# Nanobody mutations against a VapC ribonuclease

The target is a VapC toxin family PIN domain ribonuclease from Acidobacteriota.

Target sequence: MSSFVLDNSISAAWCFQDQSTDYTEAVLGSLIAGAEAIVPAIWKLELANALVVAERRKKIAPEKSARFLRDLQQFAISMDLDGLEYVFATVLEHARLYHRSVYDASYLELAHRRRLPLATKDEPLLQAAKTLGISAFQP

Starting nanobody, numbered sequentially along the chain: QVQLVESGGALVQPGGSLRLSCAASGFSGPIFLTRWYRQAPGKEREWVAGMVSIYDRTSYEDSVKGRFTISRDDARNTVYLQMNSLKPEDTAVYYCNVGKNGRYWGQGTQVTVSS

A model of the two together, with the target as the first chain:
């Protein structure tokens, strides 16, 4: 059983096909095959916000958003709450150091602390991860 | 009382085809994620194929890609596994698996590919 940290750039791409890549589909394939994703607390907020923004712009109907969220609940996606203890410390420091948002740095903190690979489409985030010794998730 | 019933397993010659069915009953609401597993004698159960309702995406284990196709009939709550170009290595009991975290299993259907 493989585990990885799931960035919202990947999960959003499953819902919005114009953001889909071979990599985002391969990561979804890993979940279909039974892999486990670990996410920081902010992940749910980021995904929900992406859906609300898309609904307001009429890019997706609320009924499709609801179906997408129900499908996601079938996968082994677990939330790590321990990272909240480090938001004002390590997360903030990494956000400053790598010129990334606190949201992005939360993914770095989780992957580093859990010693898990990171699945993301964000190349600058992946480069920051490599500097910390975090590998890219290879599905 | 949730039930999954696999059917369609048979003895076939190498190169043959079979279609397996997994009929689901007793669920409240539609099934969004279905997986097929197989278990050969003396081996661990292995994942073969899966399907999710997010735009009907599918995924396959490398050794079956291009030969096996998963599909579904929502009206009948039934999922299918079309198996083409069968090889002796495909001989196994095939299991359907559904539910959150793969909670529910069928009893399996035997596929035998004999040279």
């Amino acid at each position: 059983m493989s585990s990885f940290v799931l960035d919202n750039s990947i999960s959003a791409a499953w819902c919005f096909q114009d953001q889909s890549t071979d990599y985002t589909e391969a990561v979804l394939g890993s979940l279909i095959a039974g892999a486990e994703a670990i996410v920081p607390a902010i992940w749910k907020l980021e995904l929900a916000n992406a859906l609300v923004v898309a609904e307001r712009r009429k890019k997706i109907a609320p009924e499709k958003s609801a179906r997408f969220l129900r499908d996601l609940q079938q996968f082994a996606i677990s939330m790590d709450l321990d990272g909240l203890e480090y938001v004002f410390a390590t997360v903030l420091e990494h956000a400053r150091l790598y010129h990334r948002s606190v949201y992005d740095a939360s993914y770095l903190e989780l992957a580093h602390r859990r010693r898990l690979p990171l699945a993301t489409k964000d190349e600058p985030l992946l480069q920051a991860a490599k500097t910390l010794g975090i590998s890219a998730f290879q599905p | 009382q949730v039930q999954l019933v696999e059917s369609g397993g048979a003895l076939v010659q190498p190169g043959g085809s079979l279609r397996l069915s997994c009929a689901a009953s007793g669920f409240s609401g539609p099934i969004f994620l279905t997986r097929w597993y197989r278990q050969a004698p003396g081996k661990e159960r292995e994942w073969v194929a899966g399907m999710v309702s997010i735009y009907d995406r599918t995924s396959y284990e490398d050794s079956v890609k291009g030969r096996f196709t998963i599909s579904r009939d929502d009206a009948r709550n039934t999922v299918y596994l079309q198996m083409n170009s069968l090889k002796p290595e495909d001989t196994a009991v095939y299991y359907c698996n559904v539910g959150k975290n793969g909670r529910y299993w069928g009893q399996g259907t035997q596929v035998t590919v004999s040279s």

Every structure and binding outcome here comes from computation, not laboratory measurement.

## The CDR loops and the target's helices

Problem: In round 1, the starting nanobody is the reference, the best design so far. How does p.Arg35Phe + p.Val52Ile + p.Asn101Tyr compare?

Solution: It is predicted to bind far worse. In the reference, CDR1's Arg35 hydrogen-bonds to the backbone of target Leu31 and Ile32, which phenylalanine's side chain cannot do. CDR2's Val52 rests on target Ile32, Asp71 and Phe75, while CDR3's Asn101 only grazes the target. The variant cannot be placed reliably, and no single mutation can be blamed.

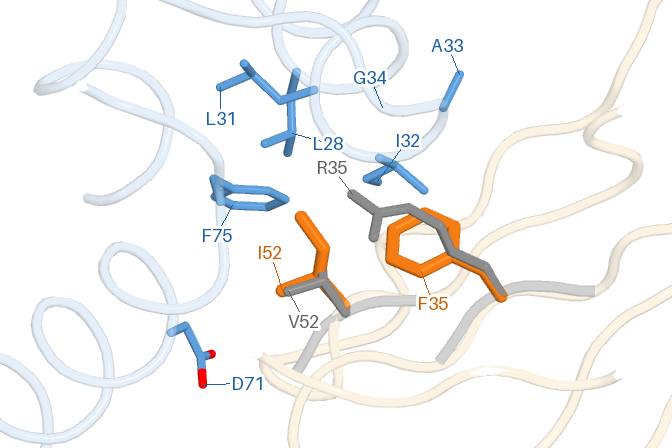
Mutations p.Arg35Phe + p.Val52Ile overlaid on the reference pose near target Leu31, Ile32 and Phe75, with old side chains gray, new ones orange and target residues blue. In every panel, a dashed line is a polar contact in that particular model; some don't hold up in repeat predictions, and the text doesn't count them.

Problem: What does p.Ile54Tyr in CDR2 do in round 2?

Solution: The calculation strongly disfavors it. Tyr54 keeps isoleucine's contacts with target Phe68 and Asp71 and adds Lys64 and Arg67. Its neighbor Tyr55 trades hydrogen bonds to target Cys15 and Lys64 for packing on Leu28 and Phe68. The ring may unsettle the loop in this setting, but the contacts do not explain so large a drop.

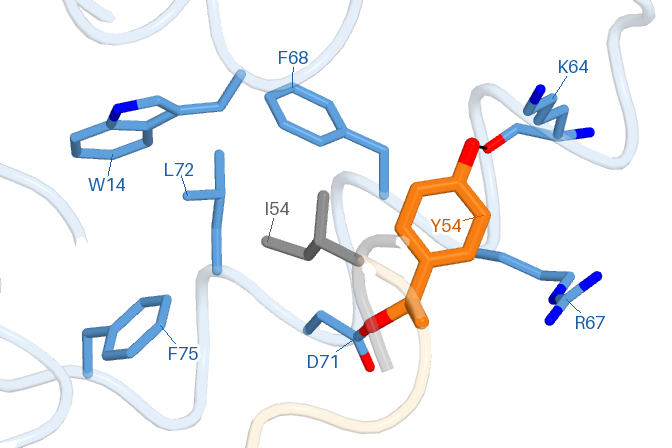
Mutation p.Ile54Tyr beside target Lys64, Arg67, Phe68 and Asp71.

Problem: How does p.Phe32Arg + p.Val52Ile + p.Ile54Tyr fare in round 3?

Solution: It is expected to enhance affinity and becomes the reference. CDR1's Phe32 lies against target Arg70, Asp71 and Gln74, and arginine adds a salt bridge to Asp71 despite the nearby positive Arg70. Ile52 extends valine's contacts to target Gln74, Tyr54 touches target Cys15, and Asn101 gains a backbone hydrogen bond with target Gln74. Credit cannot be divided, but Tyr54's effect apparently depends on its companions.

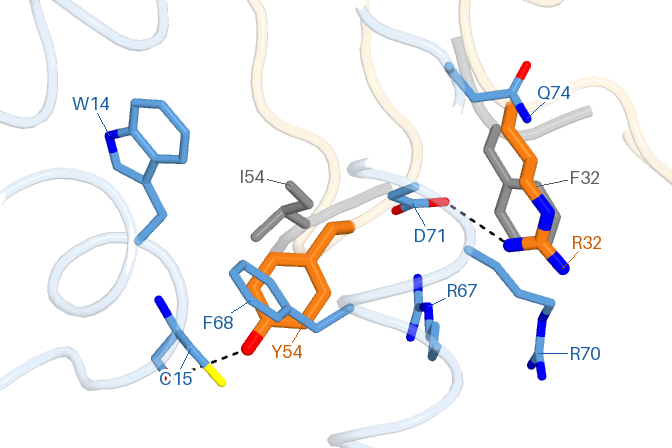
Mutations p.Ile54Tyr + p.Phe32Arg near target Cys15, Phe68, Arg70 and Asp71.

## Around target Glu25 and Leu28

Problem: Round 4 tries p.Leu33Ile + p.Arg57Phe + p.Gly99Asn, one mutation in each CDR. What happens?

Solution: A large loss of affinity is predicted, with no dependable bound structure. In the reference, Leu33 sits against target Gln74 and Phe75, Gly99 skims target Gln74, and Arg57 pairs with target Glu25 while resting on Leu28. Phenylalanine cannot form that salt bridge, one plausible cause among several.

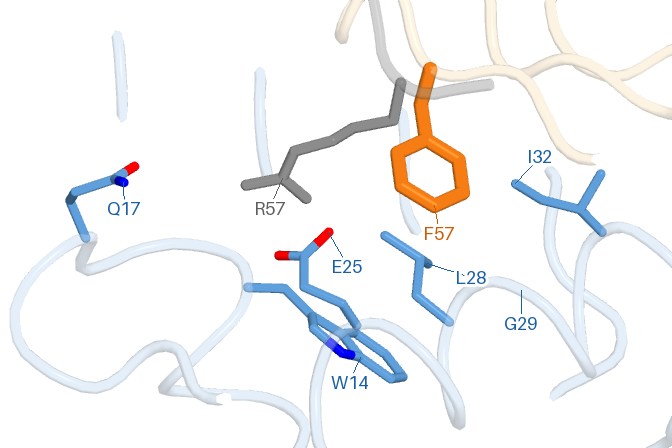
Mutation p.Arg57Phe near target Trp14, Glu25 and Leu28.

Problem: What is the effect of p.Ser59Tyr in CDR2 in round 5?

Solution: It is predicted to be harmful. Tyrosine keeps serine's contacts with target Gly29 and Ile32 and adds a hydrogen bond to Glu25. Those contacts do not explain the loss, though a bulky ring may fit poorly against this helix.

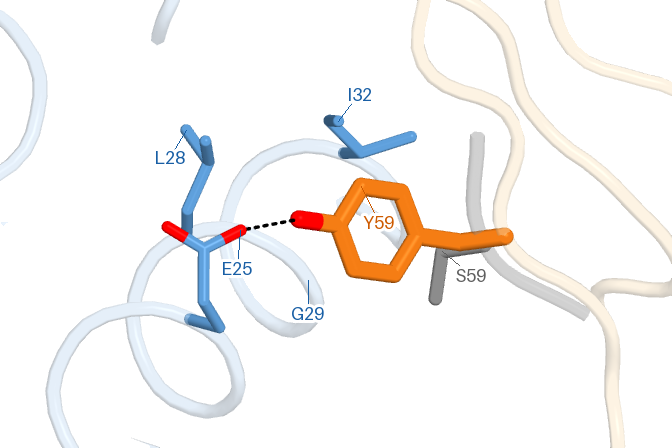
Mutation p.Ser59Tyr beside target Glu25, Gly29 and Ile32.

## Around target Asp71 and Phe75

Problem: In round 6, how does CDR2 respond to p.Ser53Arg?

Solution: The variant is predicted to bind better and is carried forward as the reference. Ser53 hydrogen-bonds to target Arg67 and Asp71, whereas arginine only brushes Asp71. Positive charge near that aspartate may help, but the contacts offer no clear reason.

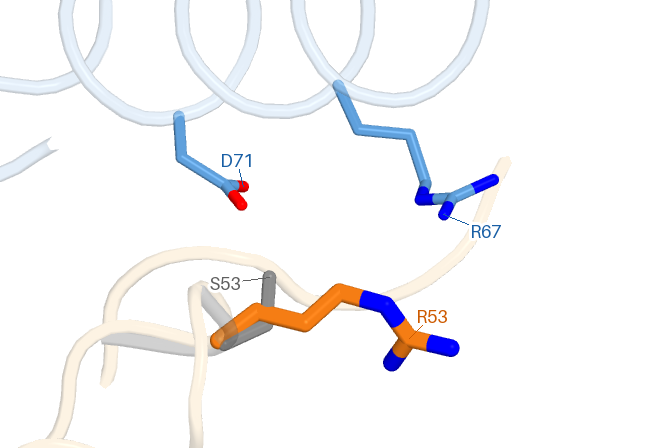
Mutation p.Ser53Arg near target Arg67 and Asp71.

Problem: What follows from p.Tyr54Arg in round 7?

Solution: It is expected to reduce affinity sharply. Tyr54 lies against target Cys15, Phe68 and Asp71, while the arginine variant finds no convincing placement. A flexible, charged chain probably suits this partly hydrophobic patch poorly.

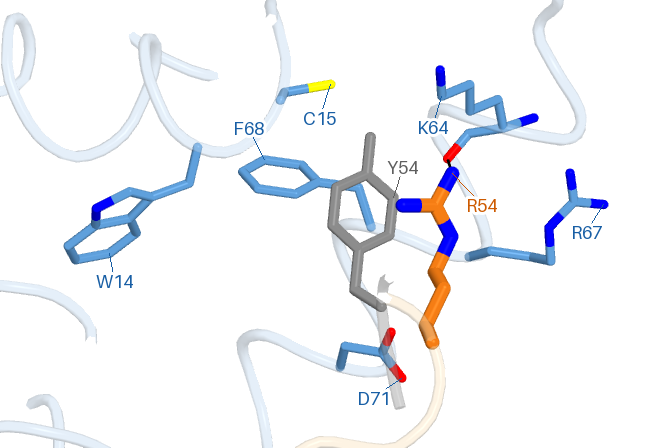
Mutation p.Tyr54Arg near target Cys15, Phe68 and Asp71.

Problem: How does p.Ile52Gln perform in round 8?

Solution: It is heavily disfavored by the calculation, and its binding geometry is uncertain. Binder Ile52 nestles against target Ile32, Asp71, Gln74 and Phe75. A polar amide is likely a poor partner for the hydrophobic isoleucine and phenylalanine there.

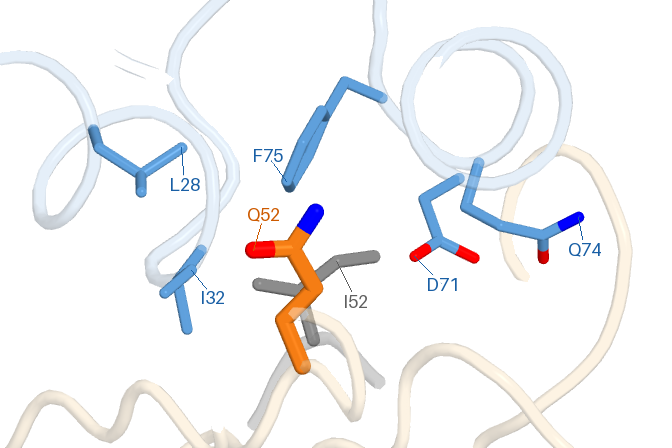
Mutation p.Ile52Gln among target Ile32, Asp71, Gln74 and Phe75.

Problem: Where does p.Arg32Val + p.Leu33Ile + p.Ser59Gly stand in round 9?

Solution: Predicted binding is much weaker, and no trustworthy complex emerges. Valine cannot make Arg32's salt bridge to target Asp71, isoleucine reshapes the side chain facing target Phe75, and glycine removes the one beside target Gly29. Any of these could contribute.

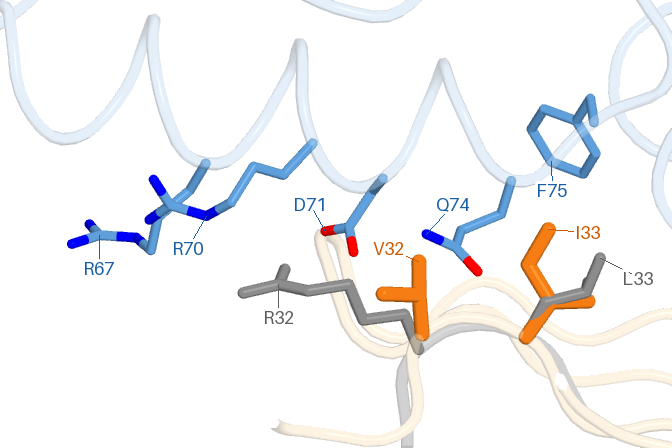
Mutations p.Arg32Val + p.Leu33Ile overlaid on the reference pose near target Asp71, Gln74 and Phe75.

Problem: What does round 10 show for p.Arg32Asn?

Solution: The mutation is expected to reduce affinity. Asparagine hydrogen-bonds to target Asp71 and still touches Gln74, but gives up the salt bridge and the packing on Arg70. CDR3 also loses contacts with target Gln74 and Ala76. Arginine's charge and reach seem to outweigh any repulsion from target Arg70.

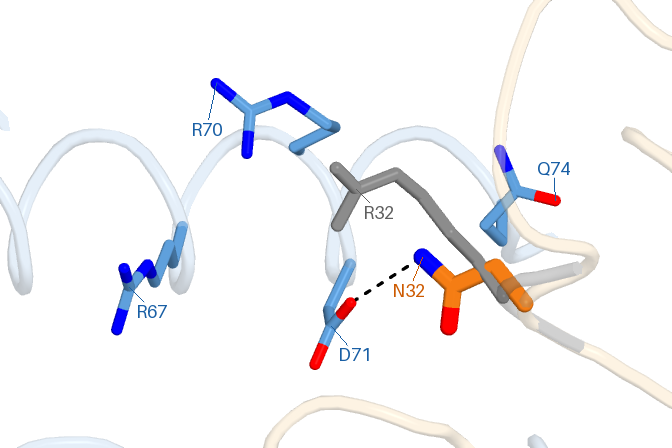
Mutation p.Arg32Asn beside target Arg70, Asp71 and Gln74.

## CDR1 and CDR2 near target Ile32 and Lys64

Problem: Round 11 combines p.Ile52Leu + p.Arg53Ser + p.Tyr55Asp. What is the result?

Solution: The variant is predicted to bind worse. Leu52 loses isoleucine's contacts with target Ile32 and Gln74, Ser53 regains a hydrogen bond to target Asp71, and Asp55 replaces tyrosine's hydrogen bond to target Lys64 with a salt bridge. Thinner packing or the reversal of round 6 may outweigh the new charge pair.

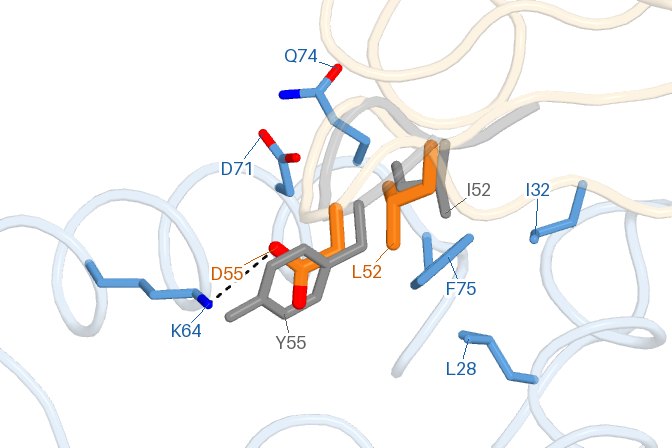
Mutations p.Ile52Leu + p.Tyr55Asp near target Ile32, Lys64 and Phe75.

Problem: How is p.Arg35Thr + p.Gly50Phe + p.Arg57Glu judged in round 12?

Solution: It is predicted to be very harmful, leaving the binder without a reliable position. Threonine is probably too short for Arg35's bonds to the target backbone. Phenylalanine adds bulk where CDR2's Gly50 just meets target Ile32, and Glu57 would put a negative charge opposite target Glu25. Their separate effects are unknown.

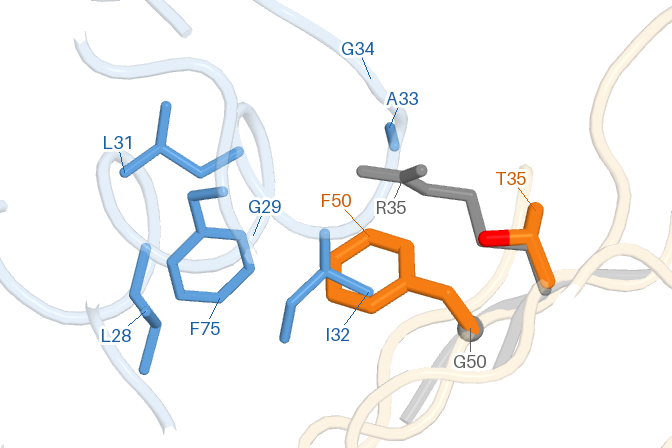
Mutations p.Arg35Thr + p.Gly50Phe overlaid on the reference pose near target Leu31 and Ile32.

Problem: What does p.Arg35Leu do in round 13?

Solution: A steep fall in affinity is expected, and the pose becomes uncertain. Leucine's side chain cannot hydrogen-bond to the backbone of target Leu31 and Ile32, near the end of a helix. This single mutation suggests that those bonds anchor the nanobody, consistent with rounds 1 and 12.

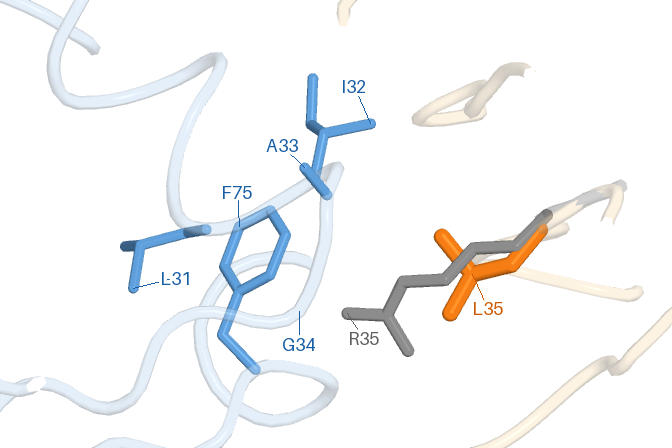
Mutation p.Arg35Leu overlaid on the reference pose near target Leu31, Ile32 and Ala33.

Problem: In round 14, what comes of p.Tyr55Gly?

Solution: It is predicted to be helpful, and the variant becomes the reference. Tyr55's hydrogen bond to target Lys64 disappears, and glycine makes no lasting contact. Binder Tyr54 now leans on that lysine, while Ile52 loses target Gln74. Glycine may give the loop freedom to seat Tyr54 better.

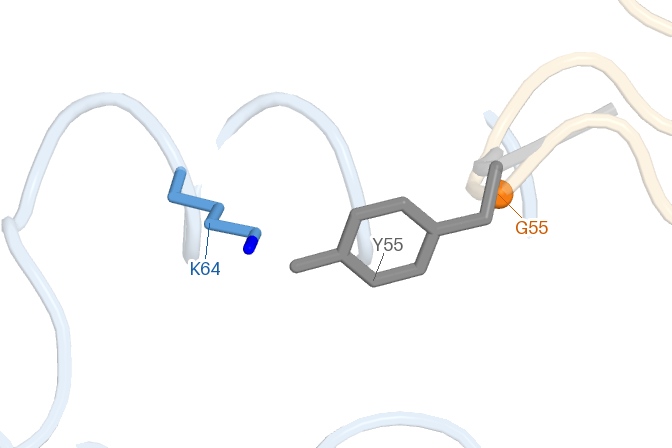
Mutation p.Tyr55Gly beside target Lys64.

Problem: How does p.Ile52Thr + p.Arg57Gly + p.Thr58Asn compare in round 15?

Solution: The calculation disfavors it by a wide margin and settles on no credible pose. Threonine brings polarity to Ile52's hydrophobic site. Glycine removes Arg57's salt bridge to target Glu25 and its hydrogen bond to the target's Trp14 backbone. Thr58 only skirts target Ile32, so the other two mutations are likelier causes, though none is isolated.

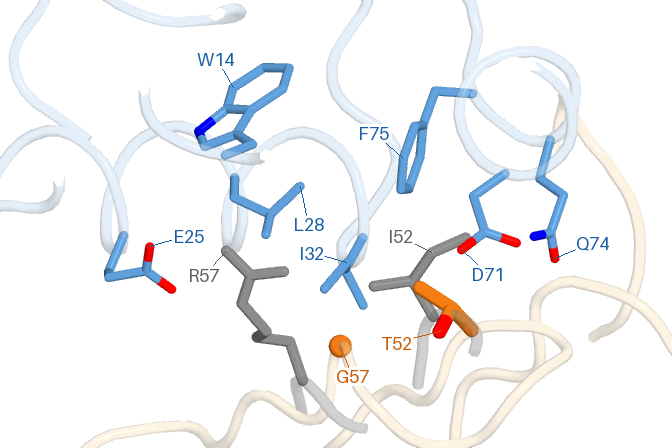
Mutations p.Ile52Thr + p.Arg57Gly near target Trp14, Glu25, Ile32 and Phe75.

Problem: Round 16 applies p.Tyr54Arg to the reference containing Gly55. What is the outcome?

Solution: It is again predicted to bind far worse. Tyr54 packs against target Cys15, Lys64, Phe68 and Asp71, with a backbone hydrogen bond to Asp71. Arginine only grazes target Trp14, Phe68 and Asp71, suggesting that it cannot replace the ring's broad surface.

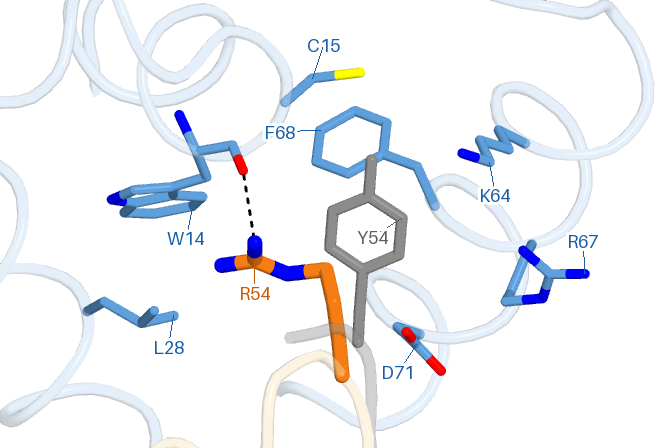
Mutation p.Tyr54Arg near target Trp14, Lys64, Phe68 and Asp71.

## The whole interface

The best design comes from round 14 and carries p.Phe32Arg + p.Val52Ile + p.Ser53Arg + p.Ile54Tyr + p.Tyr55Gly. It is predicted to bind far better than the start, with a confidently modelled interface.

Final sequence: QVQLVESGGALVQPGGSLRLSCAASGFSGPIRLTRWYRQAPGKEREWVAGMIRYGDRTSYEDSVKGRFTISRDDARNTVYLQMNSLKPEDTAVYYCNVGKNGRYWGQGTQVTVSS

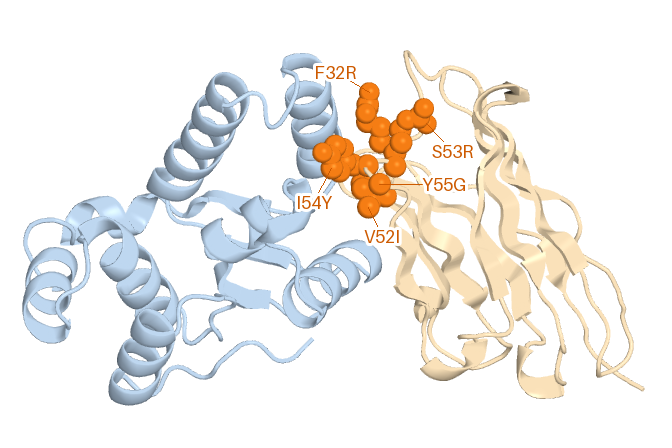
The final complex, with the target pale blue, the binder pale orange and side chains that differ from the start as orange spheres.

The predictions favor arginine at binder position 35 to engage the backbone of target Leu31 and Ile32, and at 32 to pair with target Asp71. Arg53 is also favored, for less obvious reasons. Arg57 pairs with target Glu25, although it is only ever replaced alongside other mutations.

Between these polar contacts, the models favor hydrophobic Ile52 against target Ile32 and Phe75, and aromatic Tyr54 against target Phe68. Tyr54 is favored only in the company of other mutations, and does best with glycine at 55. Binder Leu33, framework Trp47 and the CDR3 backbone complete the interface.

The calculations argue against replacing Arg35, a polar side chain at 52, arginine at 54, asparagine at 32 and a bulky tyrosine in place of Ser59.